User: What surface does this antibody Fv cover on its target, a colicin D immunity protein domain-containing protein from Mycolicibacterium?

Target sequence: MIDHEKRLPDIFVYTDLIDRFIENSITASEFESAFLRAIKQEQRILGNPVYPILQELFEDTDAYVSDPSLRTEPEDLDDEQLRACARRARQALREVGYL

Starting Fv: VH: EVQLVESGGGLVQPGGSLRLSCAASGFKFSSSVMNWVRQAPGKGLEWVGEIRTPFFKYTTHYAESVKGRFTISRDDSKNSLYLQMNSLKTEDTAVYYCARLGQYEVTPRGLEALDDPWGQGTTVTVSS VL: DIVMTQTPLSLSVTPGQPASISCKSSQSLVLAGGLTFFNWVLQKPGQSPQRLIYEASKRDSGVPDRFSGSGSGTDFTLKISRVEAEDVGVYYCMQDLSLPTFGQGTKLEIK

Modelled complex:
Amino acid sequence: MIDHEKRLPDIFVYTDLIDRFIENSITASEFESAFLRAIKQEQRILGNPVYPILQELFEDTDAYVSDPSLRTEPEDLDDEQLRACARRARQALREVGYL
Amino acid sequence: EVQLVESGGGLVQPGGSLRLSCAASGFKFSSSVMNWVRQAPGKGLEWVGEIRTPFFKYTTHYAESVKGRFTISRDDSKNSLYLQMNSLKTEDTAVYYCARLGQYEVTPRGLEALDDPWGQGTTVTVSS
Amino acid sequence: DIVMTQTPLSLSVTPGQPASISCKSSQSLVLAGGLTFFNWVLQKPGQSPQRLIYEASKRDSGVPDRFSGSGSGTDFTLKISRVEAEDVGVYYCMQDLSLPTFGQGTKLEIK
């Protein structure tokens, strides 16, 4: 339990990956692989507001294309666009109490 | 314009089965957690269950009163939500609504709540 | 499950007078930063439910400012400063922190 007043689930597995990617401690490709794996293994009932934040970042991650020559669609994301998505997700998590 | 339209209600005998449908339009259905909520005649609102997005493998959760008898499914290519009701009981008599409840989105200004659209409902009567 | 308990269950009000409805949740609905997963829903006679108030105190679009929501933690209140005939219906509190649950409803009537 992170905080009695806040009732937030422990999502360190996700915040750790997001923070490492924002800080350039892992690459966008490493983030993509690890984040998708963490989501695939998730078995908890994640409710509001965590679920929509993680889902949106997952959808952004699914739109990421690591090879510049393969980014042929307007919705395809490059490394820095994905990092911007990660920053938005991290800020939303801070708003709801994840330091 | 956001719309949710339920169909498939009717009269069924106890022990019978019925399948409800909900057609959605005007929002990104595949990114929305969808809910069934029911209301017995003269009674309050009772949450029935939810189905999550394909991203979370369509996981479902149910009220204890219907667990094991009801199954929620969805077809995102048709923007459609379904409720399969088996082993129906007289206490399942209700108007059944589909709804998107408690959805949030991430914006440049932060986390913002979306609206909670409801359909107009479809009536299920379980009677001998 | 988070249990939502409304009082009163029925309320009869003279037009133009105020009304107040209370709801208690079995757990806190407030997160850090103040985000509150508490809603008021109105079902007018013959209609589907519609949300009036979200995040405890924010009015949905088109909801008159005579409706106000307040409260925090586990105790929440809906106030109508001057009841009008169009306000009749059943008012439900609802939490959306977890799997949604509803209060029993408060029937508002004009006398």

Advisor: It covers an exposed loop and the helices beside it, a surface that mixes hydrophobic and acidic side chains. Every structure and outcome here is a computed view of that interface, not a measurement. HC and LC mark the binder's heavy and light chains, each numbered sequentially rather than by an antibody scheme.

User: The first trial is HC F55Y, in CDR-H2. How does it compare with the start?

Advisor: It ranks lower. HC F55 nestles among target I39, L54, Q55 and F58, while the tyrosine variant cannot be placed reliably. An added hydroxyl may be costly to bury in this largely nonpolar patch.

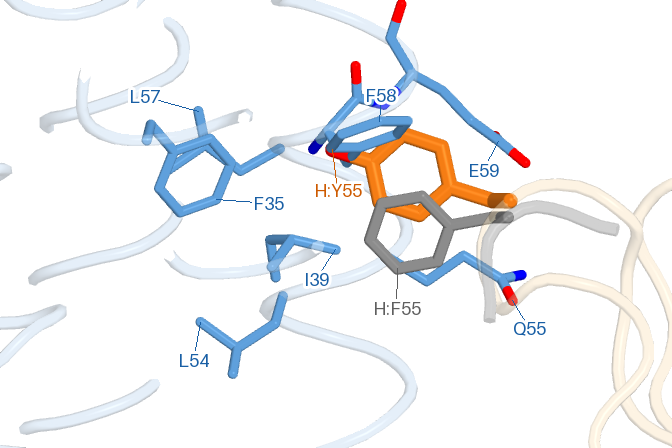
HC F55Y is overlaid on the earlier pose near target I39, L54 and F58, with the old side chain gray, the new one orange and target residues blue. Throughout, dashed lines are the polar contacts of just the one model drawn; the description keeps to bonds found in a majority of the models.

User: What about LC V30T with LC A32S?

Advisor: The calculation disfavors the pair. In CDR-L1, LC V30 only grazes target E5 and K6, and LC A32 brushes target E95, V96 and G97. The variant has no dependable pose, and such faint contacts do not explain the drop.

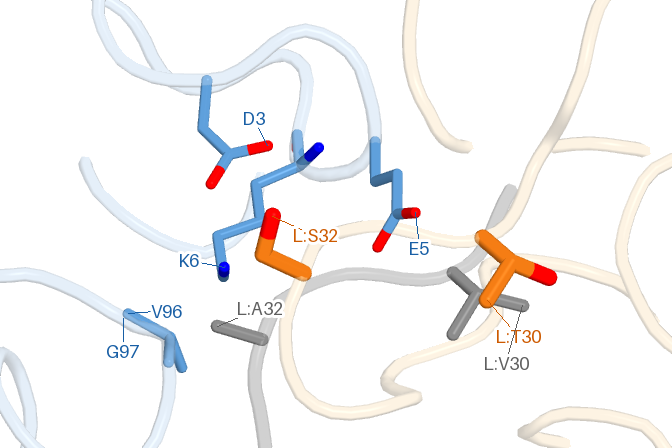
LC V30T and A32S are overlaid on the earlier pose near target E5, K6 and V96.

User: And LC D96E, in CDR-L3?

Advisor: Computed binding goes down. LC D96 hydrogen-bonds through its backbone to N48 in the target loop. Glutamate keeps the charge, so its extra length may unsettle that arrangement, though the new geometry is uncertain.

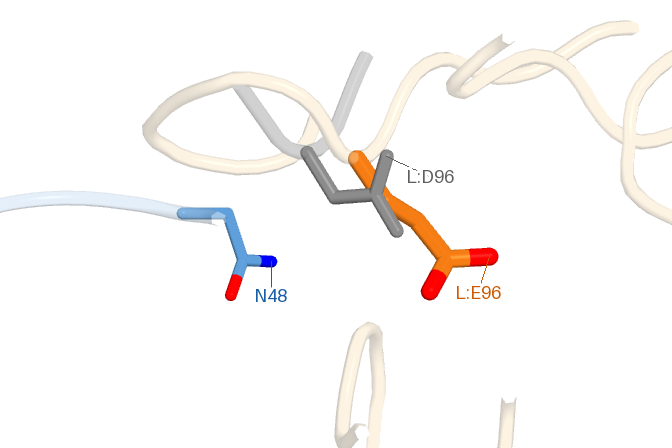
LC D96E is shown beside target N48.

User: How does HC G110V fare?

Advisor: It is predicted to be damaging. HC G110, in CDR-H3, lies just within reach of target E95, and no clear pose emerges with valine. A branched side chain could crowd the loop or forbid a bend that glycine allows.

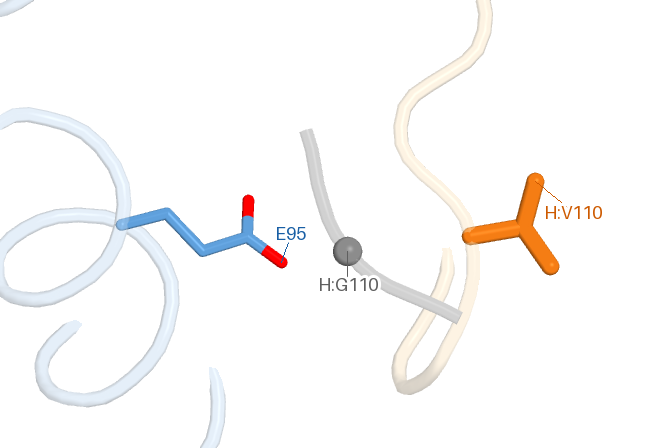
HC G110V is placed on the earlier pose next to target E95.

User: What happens with HC F56H plus LC L35V?

Advisor: This variant is less likely to bind, by the model. HC F56 rests against target Y51, and LC L35 against target P49. A more polar ring and a shorter side chain might each weaken that packing, but the new contacts are unknown and neither swap can be singled out.

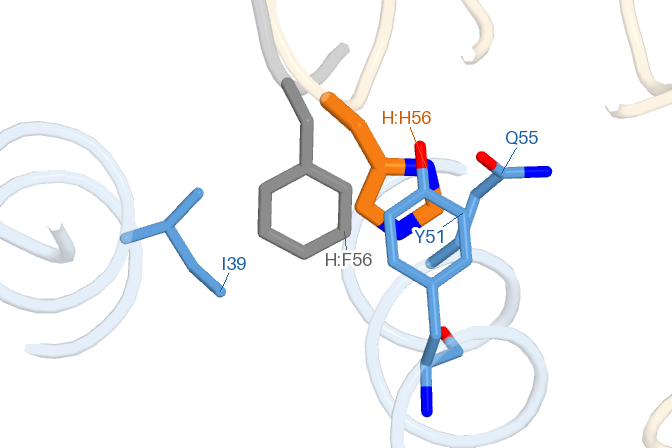
HC F56H is overlaid on the earlier pose near target I39, Y51 and Q55.

User: What does HC P54K do?

Advisor: It ranks higher and becomes the running best. Neither residue holds a steady contact with the target here, so contacts do not explain the gain. Removing proline's backbone constraint may let CDR-H2 settle differently.

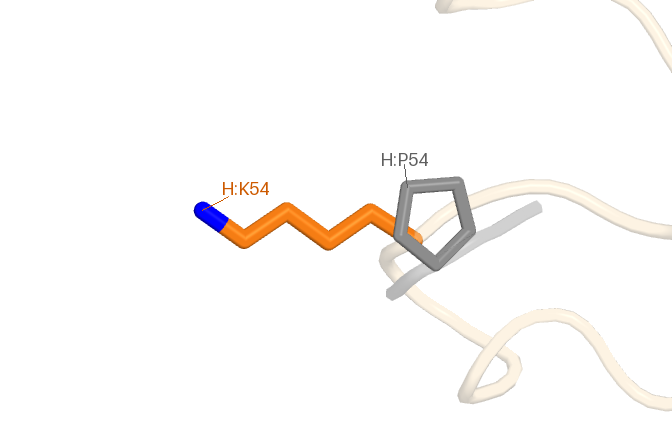
HC P54K is shown with no target residue close enough to draw.

User: On that background, what about HC R52E with HC G110A?

Advisor: Computed binding goes down sharply, with no trustworthy pose. HC R52 hydrogen-bonds to the backbone of target L46, while HC G110 merely skims target E95. Glutamate cannot replace arginine as a donor and brings negative charge toward an acidic target. That is a plausible cause, though the alanine may contribute.

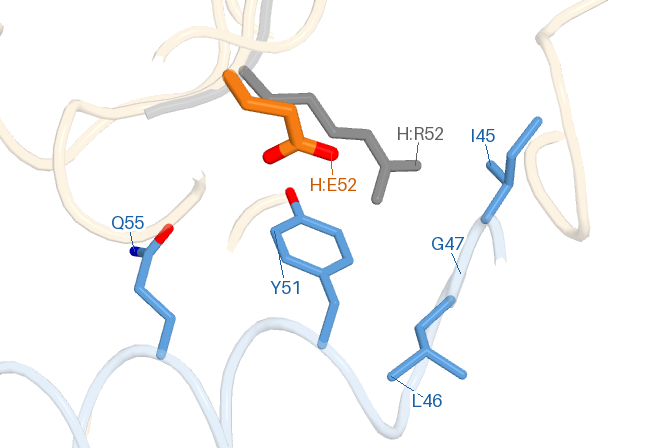
HC R52E is laid onto the earlier pose near target I45, L46 and Y51.

User: And LC V30T on its own?

Advisor: It ranks far lower than the running best. LC V30 has only glancing contact with target H4 and E5, and the threonine variant cannot be positioned with confidence. The swap is costly in this background, for reasons the contacts do not reveal.

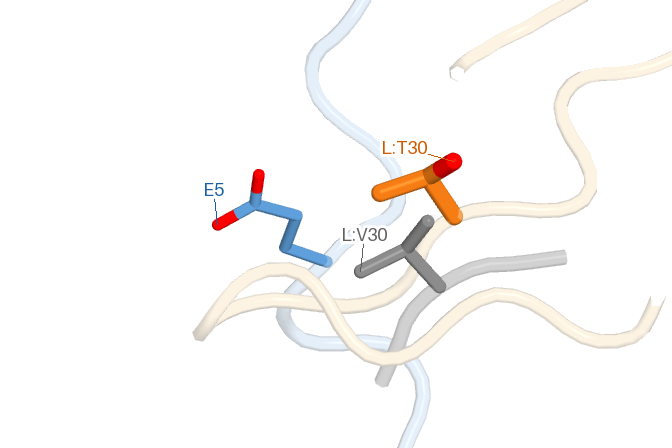
LC V30T is overlaid on the earlier pose beside target E5.

User: How about HC E105T together with LC Q27E?

Advisor: The calculation favors this pair, and both swaps carry forward. HC E105 has no stable partner, whereas threonine hydrogen-bonds to target E56. LC E27 comes into light contact with target K6, where glutamine has no lasting contact. Meanwhile HC S31 loses its backbone bond to target Q55, and HC V106 its packing against target E56. Trading a negative charge for a hydroxyl near an acidic residue looks helpful, but the trial does not separate the two swaps.

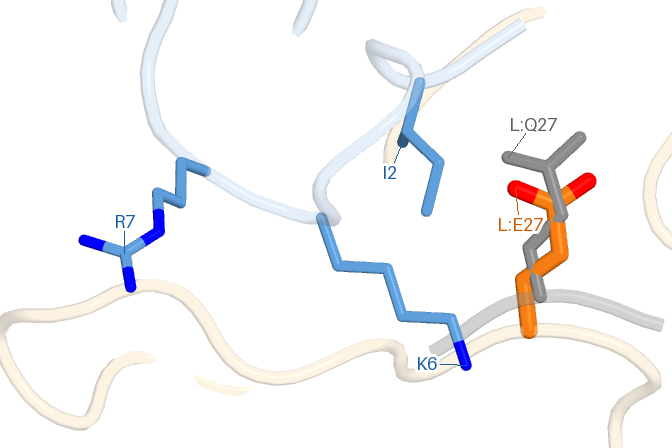
LC Q27E is shown near target I2, K6 and R7.

User: What does HC F55Y do in this running best?

Advisor: It is predicted to be severely damaging. HC F55 still sits against target I39, L54, Q55 and F58, and tyrosine again yields no reliable pose. Losses in two backgrounds suggest that this patch accommodates the hydroxyl poorly.

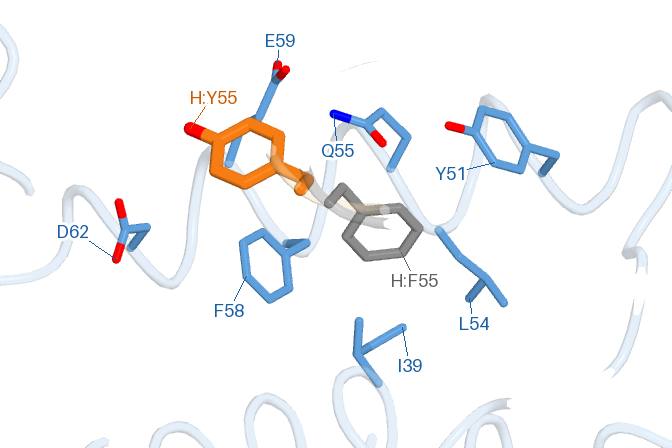
HC F55Y is placed on the earlier pose among target I39, Y51, L54 and F58.

User: And HC R52K with HC F55H?

Advisor: By the model, this pair is much less likely to bind. HC R52 bonds to the backbone of target L46 and leans on target Y51, while HC F55 occupies its hydrophobic patch. The variant's placement is unresolved. Lysine keeps the charge but lacks arginine's flat, multi-donor tip, and histidine is smaller and more polar than phenylalanine, so either could be responsible.

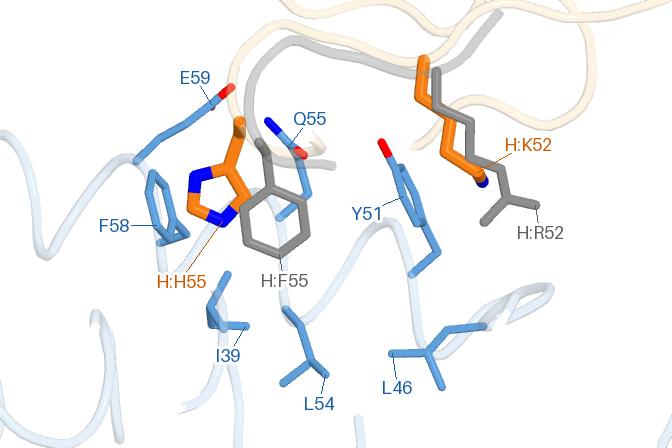
HC R52K and F55H are overlaid on the earlier pose near target L46, Y51 and F58.

User: What comes of LC G33E plus LC D96E?

Advisor: The pair ranks lower. LC G33 shares a backbone-to-backbone hydrogen bond with target V96, which gives way to glutamate lying against target E95. At LC position 96, the bond to target N48 fades to a light touch. HC S31 and HC V106 regain their lost contacts, but that apparently cannot offset losing those bonds and bringing like charges together.

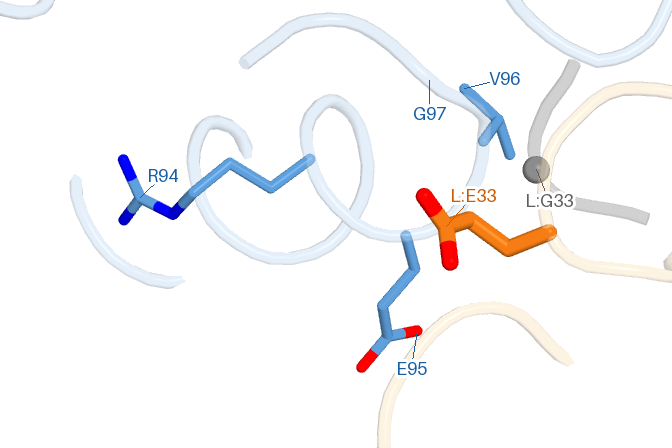
LC G33E is shown beside target R94, E95 and V96.

User: What about LC V30T with LC G33N?

Advisor: Computed binding goes up, making this the running best. LC N33 hydrogen-bonds to the backbone of target E95, replacing glycine's bond to target V96, and LC T30 gives up valine's slight contact with target K6. HC S31 recovers its backbone bond to target Q55, and HC V106 its packing on target E56. Since LC V30T alone is damaging in an earlier background, the neutral amide may be what helps, although it is not tested separately.

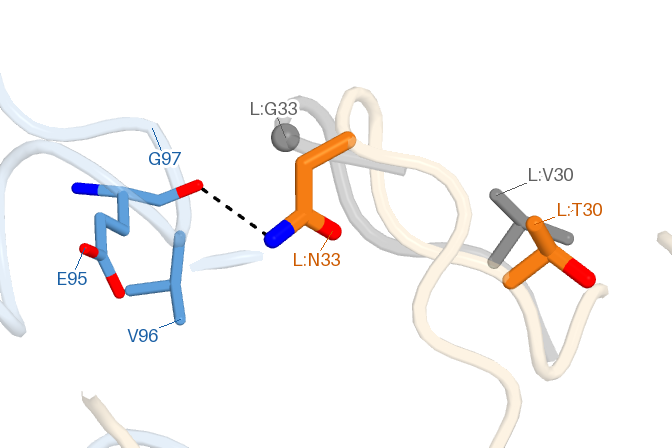
LC V30T and G33N are shown with target E95, V96 and G97.

User: How does HC K57D do?

Advisor: It is predicted to be advantageous and is kept. Lysine hydrogen-bonds to the backbones of target K40 and E42, whereas aspartate hardly reaches target K40. Elsewhere, LC L99 gains packing against target I45. Giving up those bonds may let the Fv seat better, and the charge reversal may ease repulsion from target K40.

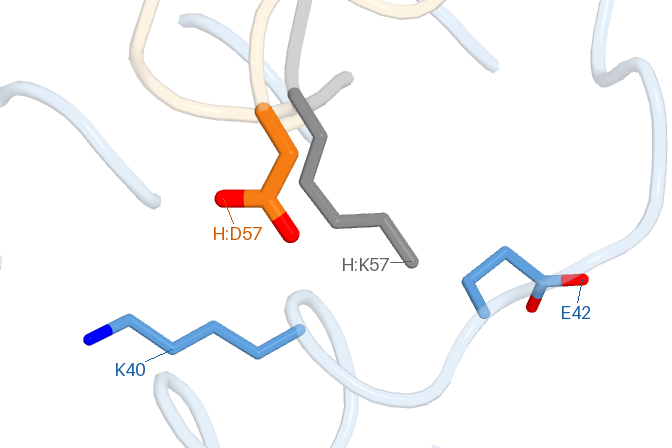
HC K57D is shown near target K40 and E42.

User: And its neighbor, HC F56M?

Advisor: This swap ranks higher and joins the running best. Phenylalanine lies against target I39, Y51 and Q55, while methionine meets target E42 and Y51. HC T53 adds a backbone bond to target Y51, and HC K54 now rests on target F58 and forms a salt bridge with target D62. HC F55 loses contact with target E59 and D62. A flexible side chain seems to let the rest of CDR-H2 fit more closely.

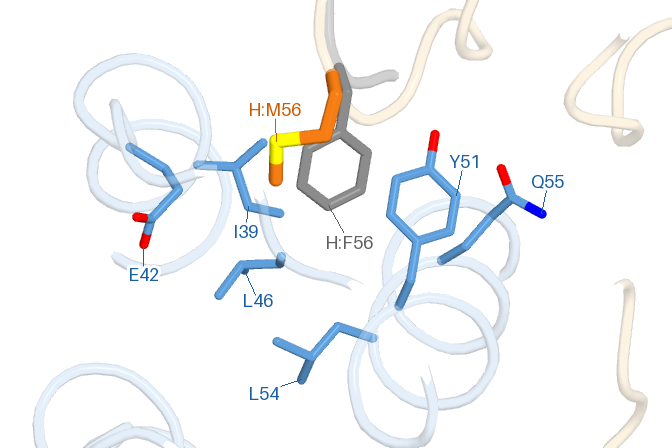
HC F56M is shown among target I39, E42, Y51 and Q55.

User: What about HC S31L with HC V106E?

Advisor: Computed binding is essentially unchanged, so the running best stays. HC L31 keeps the backbone bond to target Q55 but trades serine's hydrogen bond to target E59 for packing. HC E106 keeps valine's contacts with target I53, E56 and A92 and adds a salt bridge to target R88, while placing its charge near the like charge of target E56. LC S28 also gains packing and a hydrogen bond with target K6. The gains and costs may cancel.

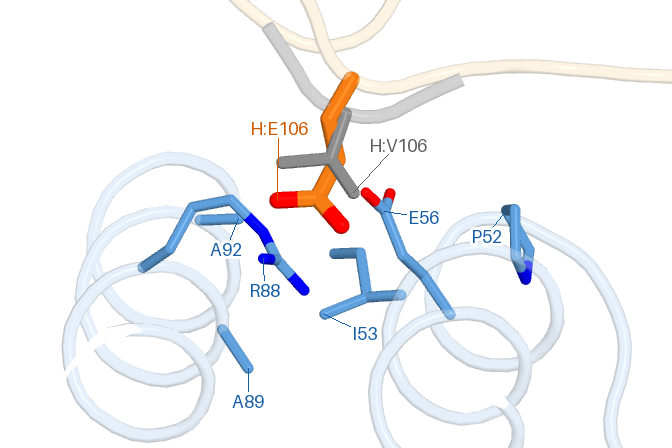
HC V106E is shown with target I53, E56, R88 and A92.

User: Which design is best overall?

Advisor: It carries HC P54K, F56M, K57D and E105T with LC Q27E, V30T and G33N. It ranks far higher than the start, and its interface is predicted with confidence.

Its sequence: VH: EVQLVESGGGLVQPGGSLRLSCAASGFKFSSSVMNWVRQAPGKGLEWVGEIRTKFMDYTTHYAESVKGRFTISRDDSKNSLYLQMNSLKTEDTAVYYCARLGQYTVTPRGLEALDDPWGQGTTVTVSS VL: DIVMTQTPLSLSVTPGQPASISCKSSESLTLANGLTFFNWVLQKPGQSPQRLIYEASKRDSGVPDRFSGSGSGTDFTLKISRVEAEDVGVYYCMQDLSLPTFGQGTKLEIK

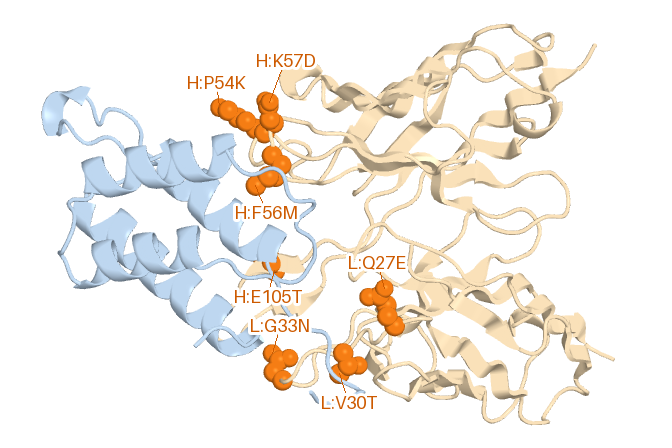
The final complex shows the target in pale blue and the binder in pale orange, with side chains that differ from the start as orange spheres.

User: So what does this target want from a binder?

Advisor: The predictions favor a CDR-H2 anchored by phenylalanine at HC 55, against target I39, L54 and F58, and arginine at HC 52, reaching target L46 and Y51. Around them they favor lysine at HC 54 near target D62, flexible methionine at HC 56 and aspartate at HC 57, with the small hydroxyl residues HC S31 and T53 supplying hydrogen bonds.

Target N48 is held by the backbones of HC G102, LC D96 and LC L97, flanked by the aromatic HC Y104 and LC F37. Nonpolar HC V106, HC L111 and LC L31 cover target P49, I53, A92 and V96. Near target E56 and E95, the favored designs place neutral hydrogen-bonding residues, HC T105 and LC N33, though each arrives with a partner swap.

The calculation disfavors tyrosine at HC 55, glutamate at LC 96, valine at HC 110 and LC V30T by itself. It also disfavors the pairs that replace HC R52, put histidine at HC 55 or 56, or set glutamate at LC 33.